# Fitting an antibody to a DUF2442 protein

The surface this antibody Fv covers, on a DUF2442 domain-containing protein from Bacillota, spans strands, loops and helices. It mixes hydrophobic side chains with charged ones and exposed backbone.

Target sequence: MLRPTAVKVEAVCAYQILVEFDNGEKKYFDVEPYIQGEWYGKLRILEYFKKVTTDGFTVVWPDGQDICPDELYDLGKLVS

Starting Fv: VH: QVQLQESGAELVRPGASVKLSCKASGYTFTDYIMNWVKQRPGQGLEWIGNINIFIGKTNYNQKFKDKATLTVDKSSNTAYIQLSSPTSEDSAVYYCTRWDADLDYWGQGTTLTVSA VL: DIQLTQSPALMSASPGEKVTMTCSASSSIDYLYWYQQKPRSSPKPWIYLTDNLASGVPARFSGSGSGTSYSLTISSMEAEDAATYYCQQEYYSSWTFGGGTKLELK

Nothing here is measured: the structures and all effects on binding are a model's predictions. Numbering is sequential along each chain. Binder residues are marked VH or VL, and unmarked ones belong to the target. Each design builds on the running best, initially the starting Fv.

## VH aspartate 102 to serine

This swap leaves predicted binding about the same, and the running best stands. Either side chain rests against Ile45, suggesting that this contact needs no negative charge.

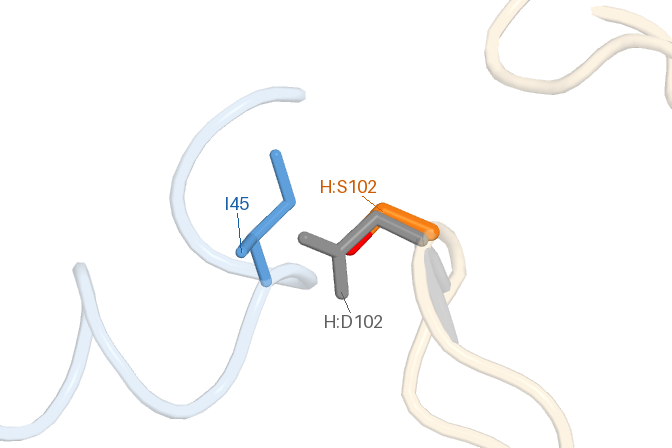
VH aspartate 102 to serine beside Ile45, with the old side chain gray, the new orange and the target blue. Throughout, dashed lines are the polar contacts of just the one model drawn; the text counts only contacts that most of the models share.

## VH threonine 30 to glycine, VL tyrosine 31 to histidine

The pair comes out behind in the prediction. VL Tyr31 lies against Gln36, Gly37 and Gly41, hydrogen bonding to the glycines' backbone, while histidine meets only Glu38. VH position 30 grazes Cys13 either way, though neither swap is tested alone.

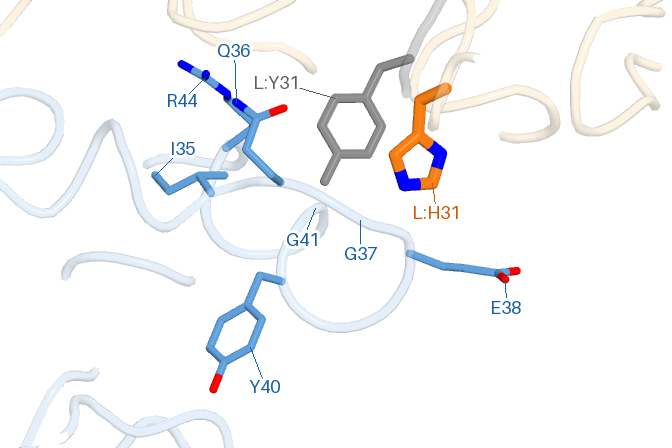
VL tyrosine 31 to histidine near Gly37, Glu38 and Gly41.

## VH tryptophan 99 to phenylalanine

Phenylalanine brings a predicted gain, and this design becomes the running best. Tryptophan presses against Tyr15 and Arg44, whereas the smaller ring only brushes them. The contacts alone do not explain the improvement.

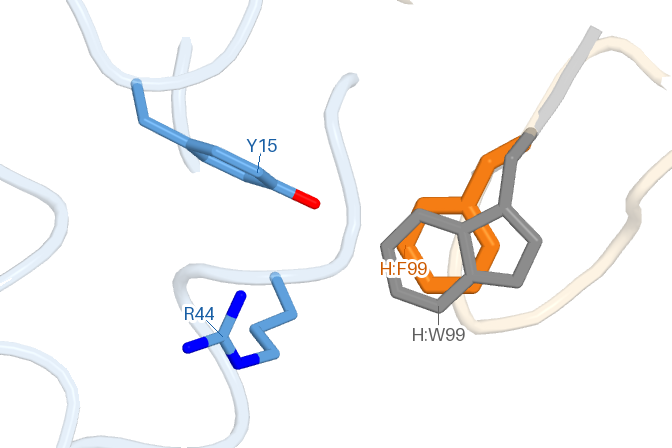
VH tryptophan 99 to phenylalanine beside Tyr15 and Arg44.

## VL tyrosine 33 to aspartate

This design is expected to be a much weaker binder. Aspartate turns a faint touch on Arg44 into a salt bridge, but VL Tyr31 loses contact with Gln36 and its bond to Gly37, and VH Asp102 leaves Ile45. The new charge pair apparently cannot repay that disruption.

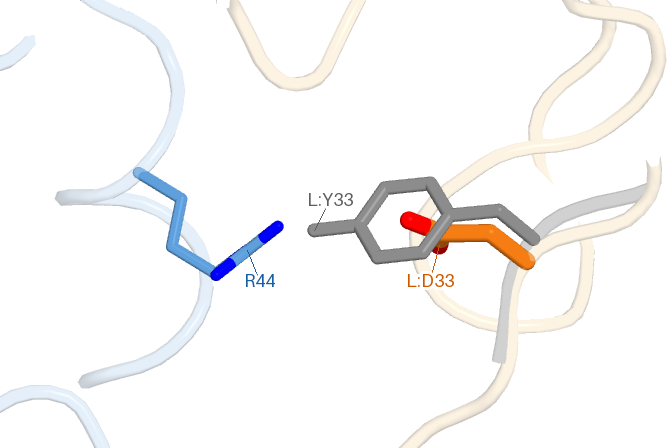
VL tyrosine 33 to aspartate beside Arg44.

## VL aspartate 30 to lysine

Lysine is predicted to diminish binding sharply. It keeps aspartate's contact with Gln36 but gives up the hydrogen bond to the Gly37 backbone. Its positive charge also lands near Arg44, which probably repels it.

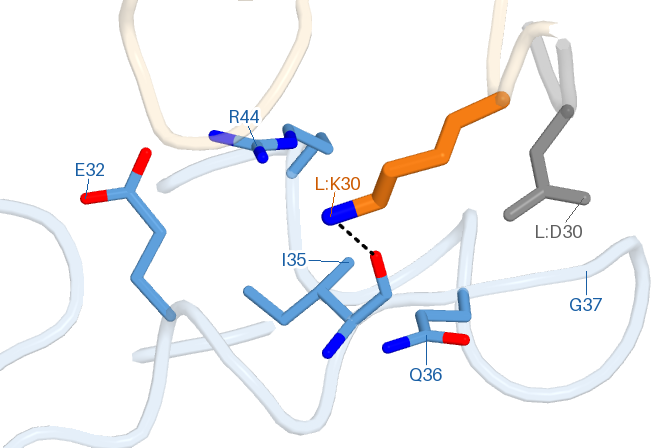
VL aspartate 30 to lysine near Gln36, Gly37 and Arg44.

## VH isoleucine 33 to methionine, VH phenylalanine 99 to arginine

Together these swaps give a large predicted loss. Beforehand, VH Ile33 covers Ala14 and Tyr15, and VH Phe99 skims Tyr15 and Arg44. The model cannot place the new design reliably, so its contacts offer no explanation.

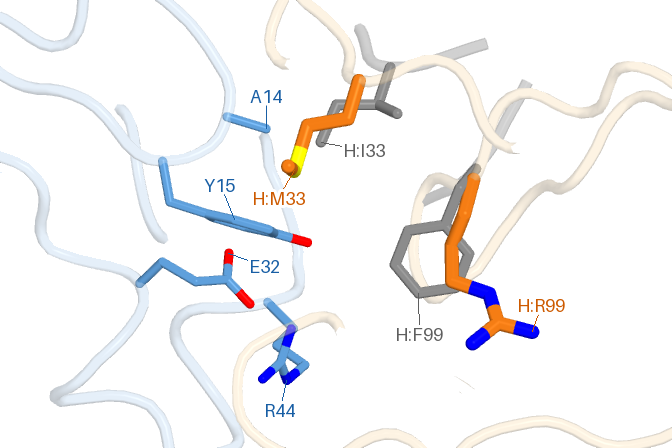
VH isoleucine 33 to methionine and phenylalanine 99 to arginine near Ala14, Tyr15 and Arg44.

## VL tyrosine 31 to arginine

With arginine, the design is far less likely to bind, by the model. Tyrosine's broad packing shrinks to Gly41, and its backbone bonds to Gln36, Gly37 and Gly41 give way to a bond with Ile35. Losing the flat ring and adding positive charge near Arg44 may both hurt.

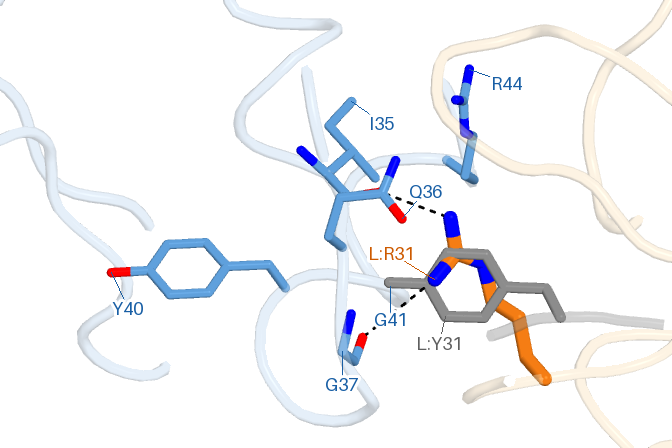
VL tyrosine 31 to arginine near Ile35, Gly41 and Arg44.

## VH tyrosine 32 to threonine, VL serine 93 to methionine

The prediction puts this pair behind. Threonine scarcely reaches Leu46, which the tyrosine covers, and methionine trades serine's hydrogen bonds to Glu32 for packing against Tyr15 and Glu32. Either change could be responsible, despite new salt bridges from VH Lys57 to the target's Asp30 and Glu32.

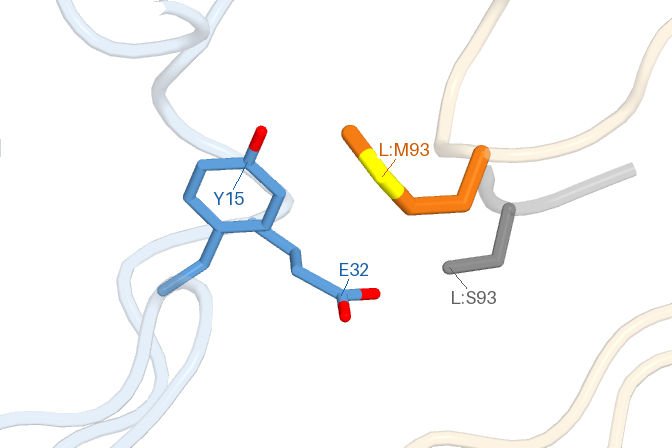
VL serine 93 to methionine beside Tyr15 and Glu32.

## VL tyrosine 31 to phenylalanine, VL tyrosine 33 to asparagine

A much weaker binder is expected from these swaps. One removes the hydroxyl from a residue that hydrogen bonds to target backbone, and the other removes a ring lightly touching Arg44. The resulting structure is too uncertain to interpret, and the effects cannot be separated.

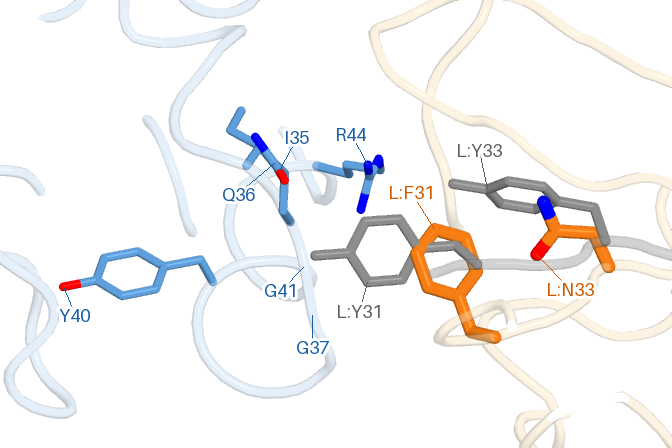
VL tyrosine 31 to phenylalanine and tyrosine 33 to asparagine near Gly37, Gly41 and Arg44.

## VH phenylalanine 99 to methionine

Methionine comes out far behind in the prediction. It settles against Tyr15, where phenylalanine lightly touches both Tyr15 and Arg44. That hardly explains the drop, though a rigid ring may suit this space better than a flexible chain.

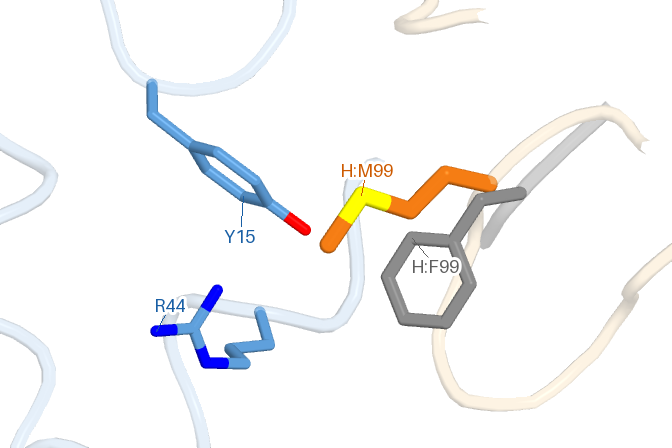
VH phenylalanine 99 to methionine beside Tyr15 and Arg44.

## VL aspartate 30 to glycine

Glycine is predicted to boost binding and joins the running best. It gives up aspartate's packing and bond to Gly37, merely brushing Gly37 and Glu38. Elsewhere, although some contacts go, VL Tyr31 gains a hydrogen bond to Arg44, VH Phe99 closes on Arg44, and VH Asn52 bonds to the Ala14 backbone. Removing the side chain may let the Fv seat differently.

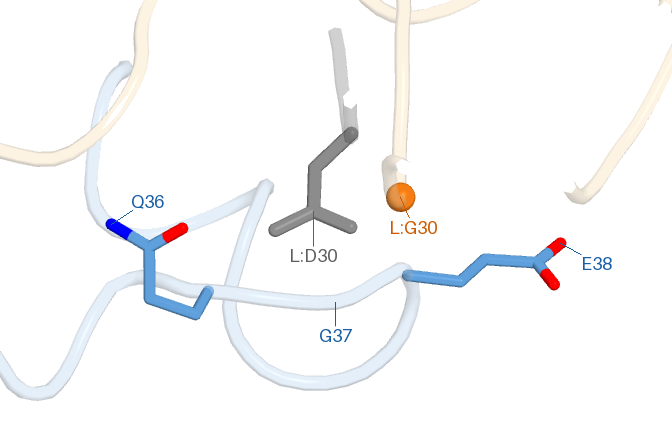
VL aspartate 30 to glycine near Gln36, Gly37 and Glu38.

## VL tyrosine 31 to leucine

The swap to leucine is a predicted loss. Packing against Gly41 and Arg44 survives, but tyrosine's hydrogen bonds to Arg44 and the Ile35 backbone disappear. Hydrophobic contact alone seems insufficient here.

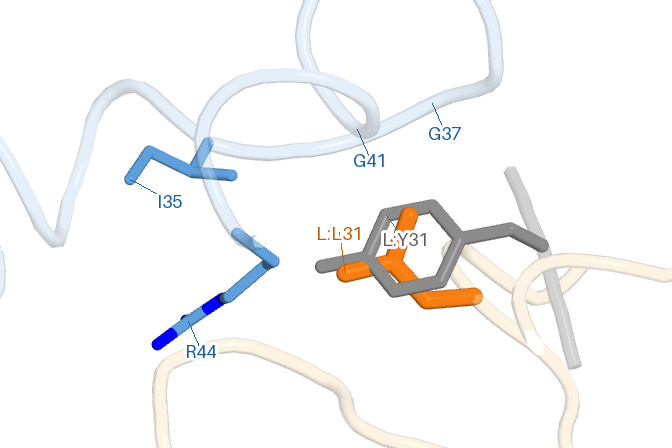
VL tyrosine 31 to leucine near Ile35, Gly41 and Arg44.

## VH asparagine 52 to tryptophan

By the model, tryptophan makes binding far less likely. It replaces asparagine's bond to the Ala14 backbone with packing against Tyr15 and Glu32, while VH Phe99 and VL Tyr92 lose contacts with Arg44. The bulky ring plausibly shifts the surrounding interface.

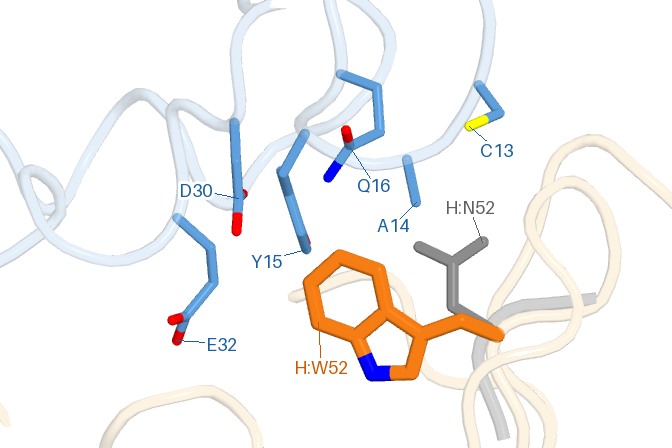
VH asparagine 52 to tryptophan near Ala14, Tyr15 and Glu32.

## VH aspartate 102 to alanine, VL tyrosine 92 to arginine

This design is expected to be a stronger binder, and both swaps enter the running best. Alanine lets go of Ile45. Arginine only grazes Gln36, losing tyrosine's packing there and on Pro33, plus a backbone bond to Arg44. Meanwhile VL Tyr48 reaches Ile45, VL Tyr91 bonds to Gln36, and VL Tyr31 trades Arg44 for Gly37. The benefit may be indirect, and neither swap can claim it alone.

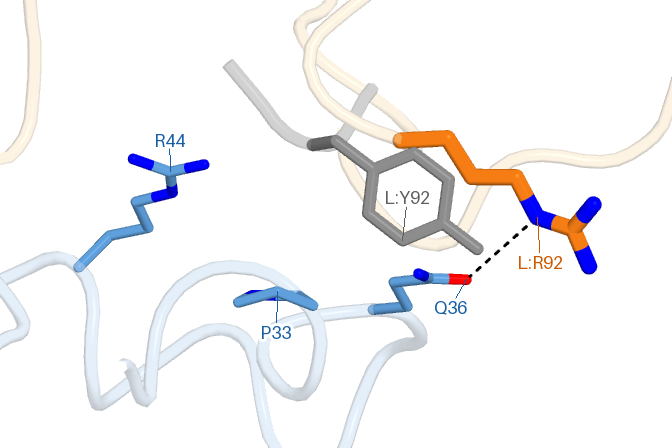
VL tyrosine 92 to arginine near Pro33, Gln36 and Arg44.

## VH alanine 101 to aspartate

Aspartate brings a steep predicted loss. Contact with Ile45 remains, but alanine's backbone-to-backbone bond with Arg44 goes, as does the bond from VH Asp100 to the Leu46 backbone. A larger, charged side chain probably disturbs this loop's close approach.

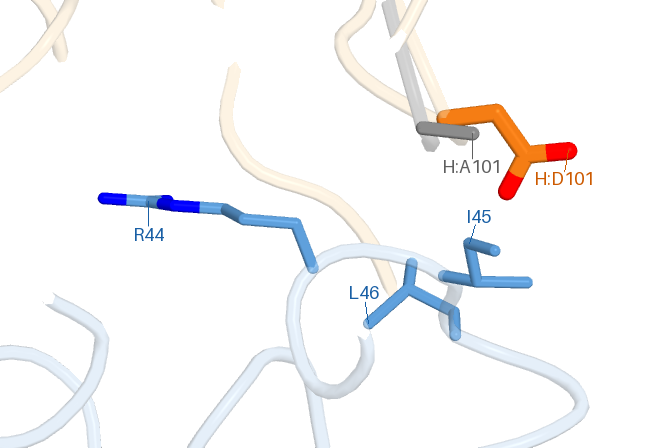
VH alanine 101 to aspartate beside Arg44, Ile45 and Leu46.

## VH phenylalanine 99 to tryptophan, VL arginine 92 to tyrosine

Restoring these starting residues is predicted to diminish binding. Tryptophan adds a hydrogen bond to Tyr15 but lacks phenylalanine's contact with Arg44. Tyrosine sits more firmly against Gln36, while VL Tyr91 loses its bond there. This fits the earlier preference for phenylalanine without isolating it.

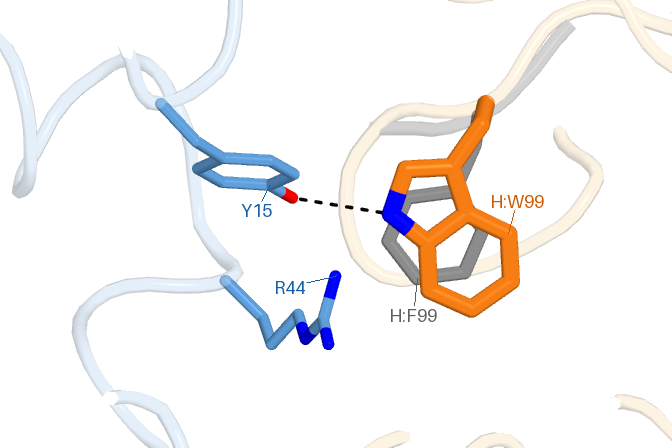
VH phenylalanine 99 to tryptophan beside Tyr15 and Arg44.

## VL glycine 30 to arginine

Arginine falls behind in the prediction. Where glycine makes little contact, it forms a salt bridge with Glu32, bonds to the Ile35 backbone and leans on Gln36. However, it brings positive charge near Arg44, and VH Asn52, VH Ile55 and VH Lys57 all lose contacts. Those costs seem to outweigh the additions.

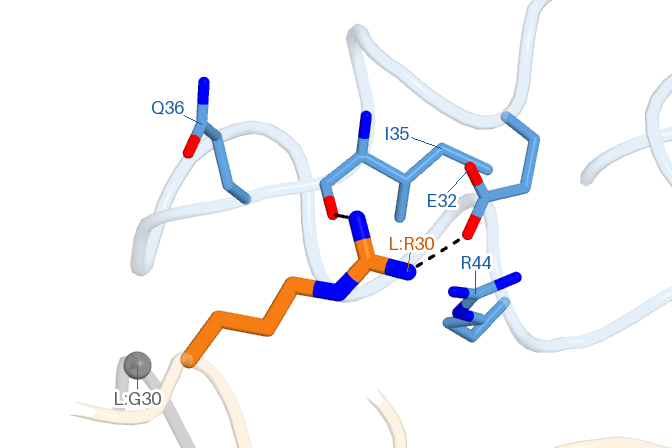
VL glycine 30 to arginine near Glu32, Ile35, Gln36 and Arg44, with the old binder overlaid on the new pose.

## What this target wants

The best design overall combines VH tryptophan 99 to phenylalanine, VH aspartate 102 to alanine, VL aspartate 30 to glycine and VL tyrosine 92 to arginine. It comes out far ahead of the start in the prediction, with a confidently modelled interface.

Final Fv: VH: QVQLQESGAELVRPGASVKLSCKASGYTFTDYIMNWVKQRPGQGLEWIGNINIFIGKTNYNQKFKDKATLTVDKSSNTAYIQLSSPTSEDSAVYYCTRFDAALDYWGQGTTLTVSA VL: DIQLTQSPALMSASPGEKVTMTCSASSSIGYLYWYQQKPRSSPKPWIYLTDNLASGVPARFSGSGSGTSYSLTISSMEAEDAATYYCQQEYRSSWTFGGGTKLELK

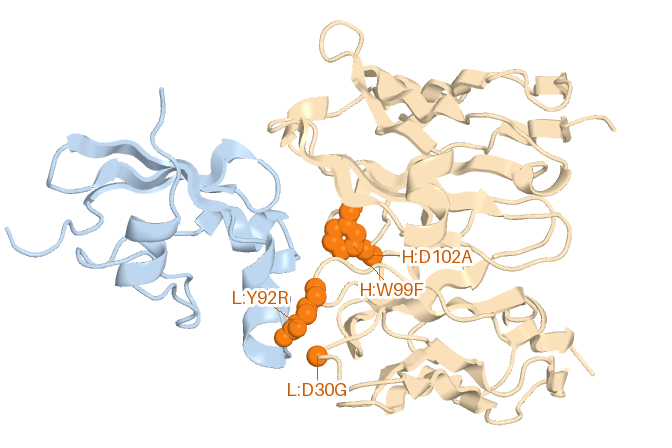
The final complex, with the target pale blue, the binder pale orange and side chains changed from the start as orange spheres.

The predictions favor a binder that hydrogen bonds to exposed target backbone: VH Asp31 and VH Asn52 at Ala14, VH Ala101 at Arg44, VH Asp100 at Leu46, and VL Tyr31 at Ile35. Around these bonds, VH Phe54 covers Val12 and Cys13, VH Ile33 meets Tyr15, VH Tyr32 meets Leu46, and VL Tyr48 and VL Leu49 cover Ile45. VL Glu90 pairs with Arg44.

Among the residues tried, the model prefers tyrosine at VL 31, for both packing and hydrogen bonding, and phenylalanine's compact ring at VH 99. It favors small residues at VL 30 (glycine), VH 101 (alanine) and VH 52 (asparagine). It disfavors positive charge near Arg44 at VL 30 or 31, aspartate at VL 33 or VH 101, and tryptophan's bulk at VH 52, even where these make new contacts.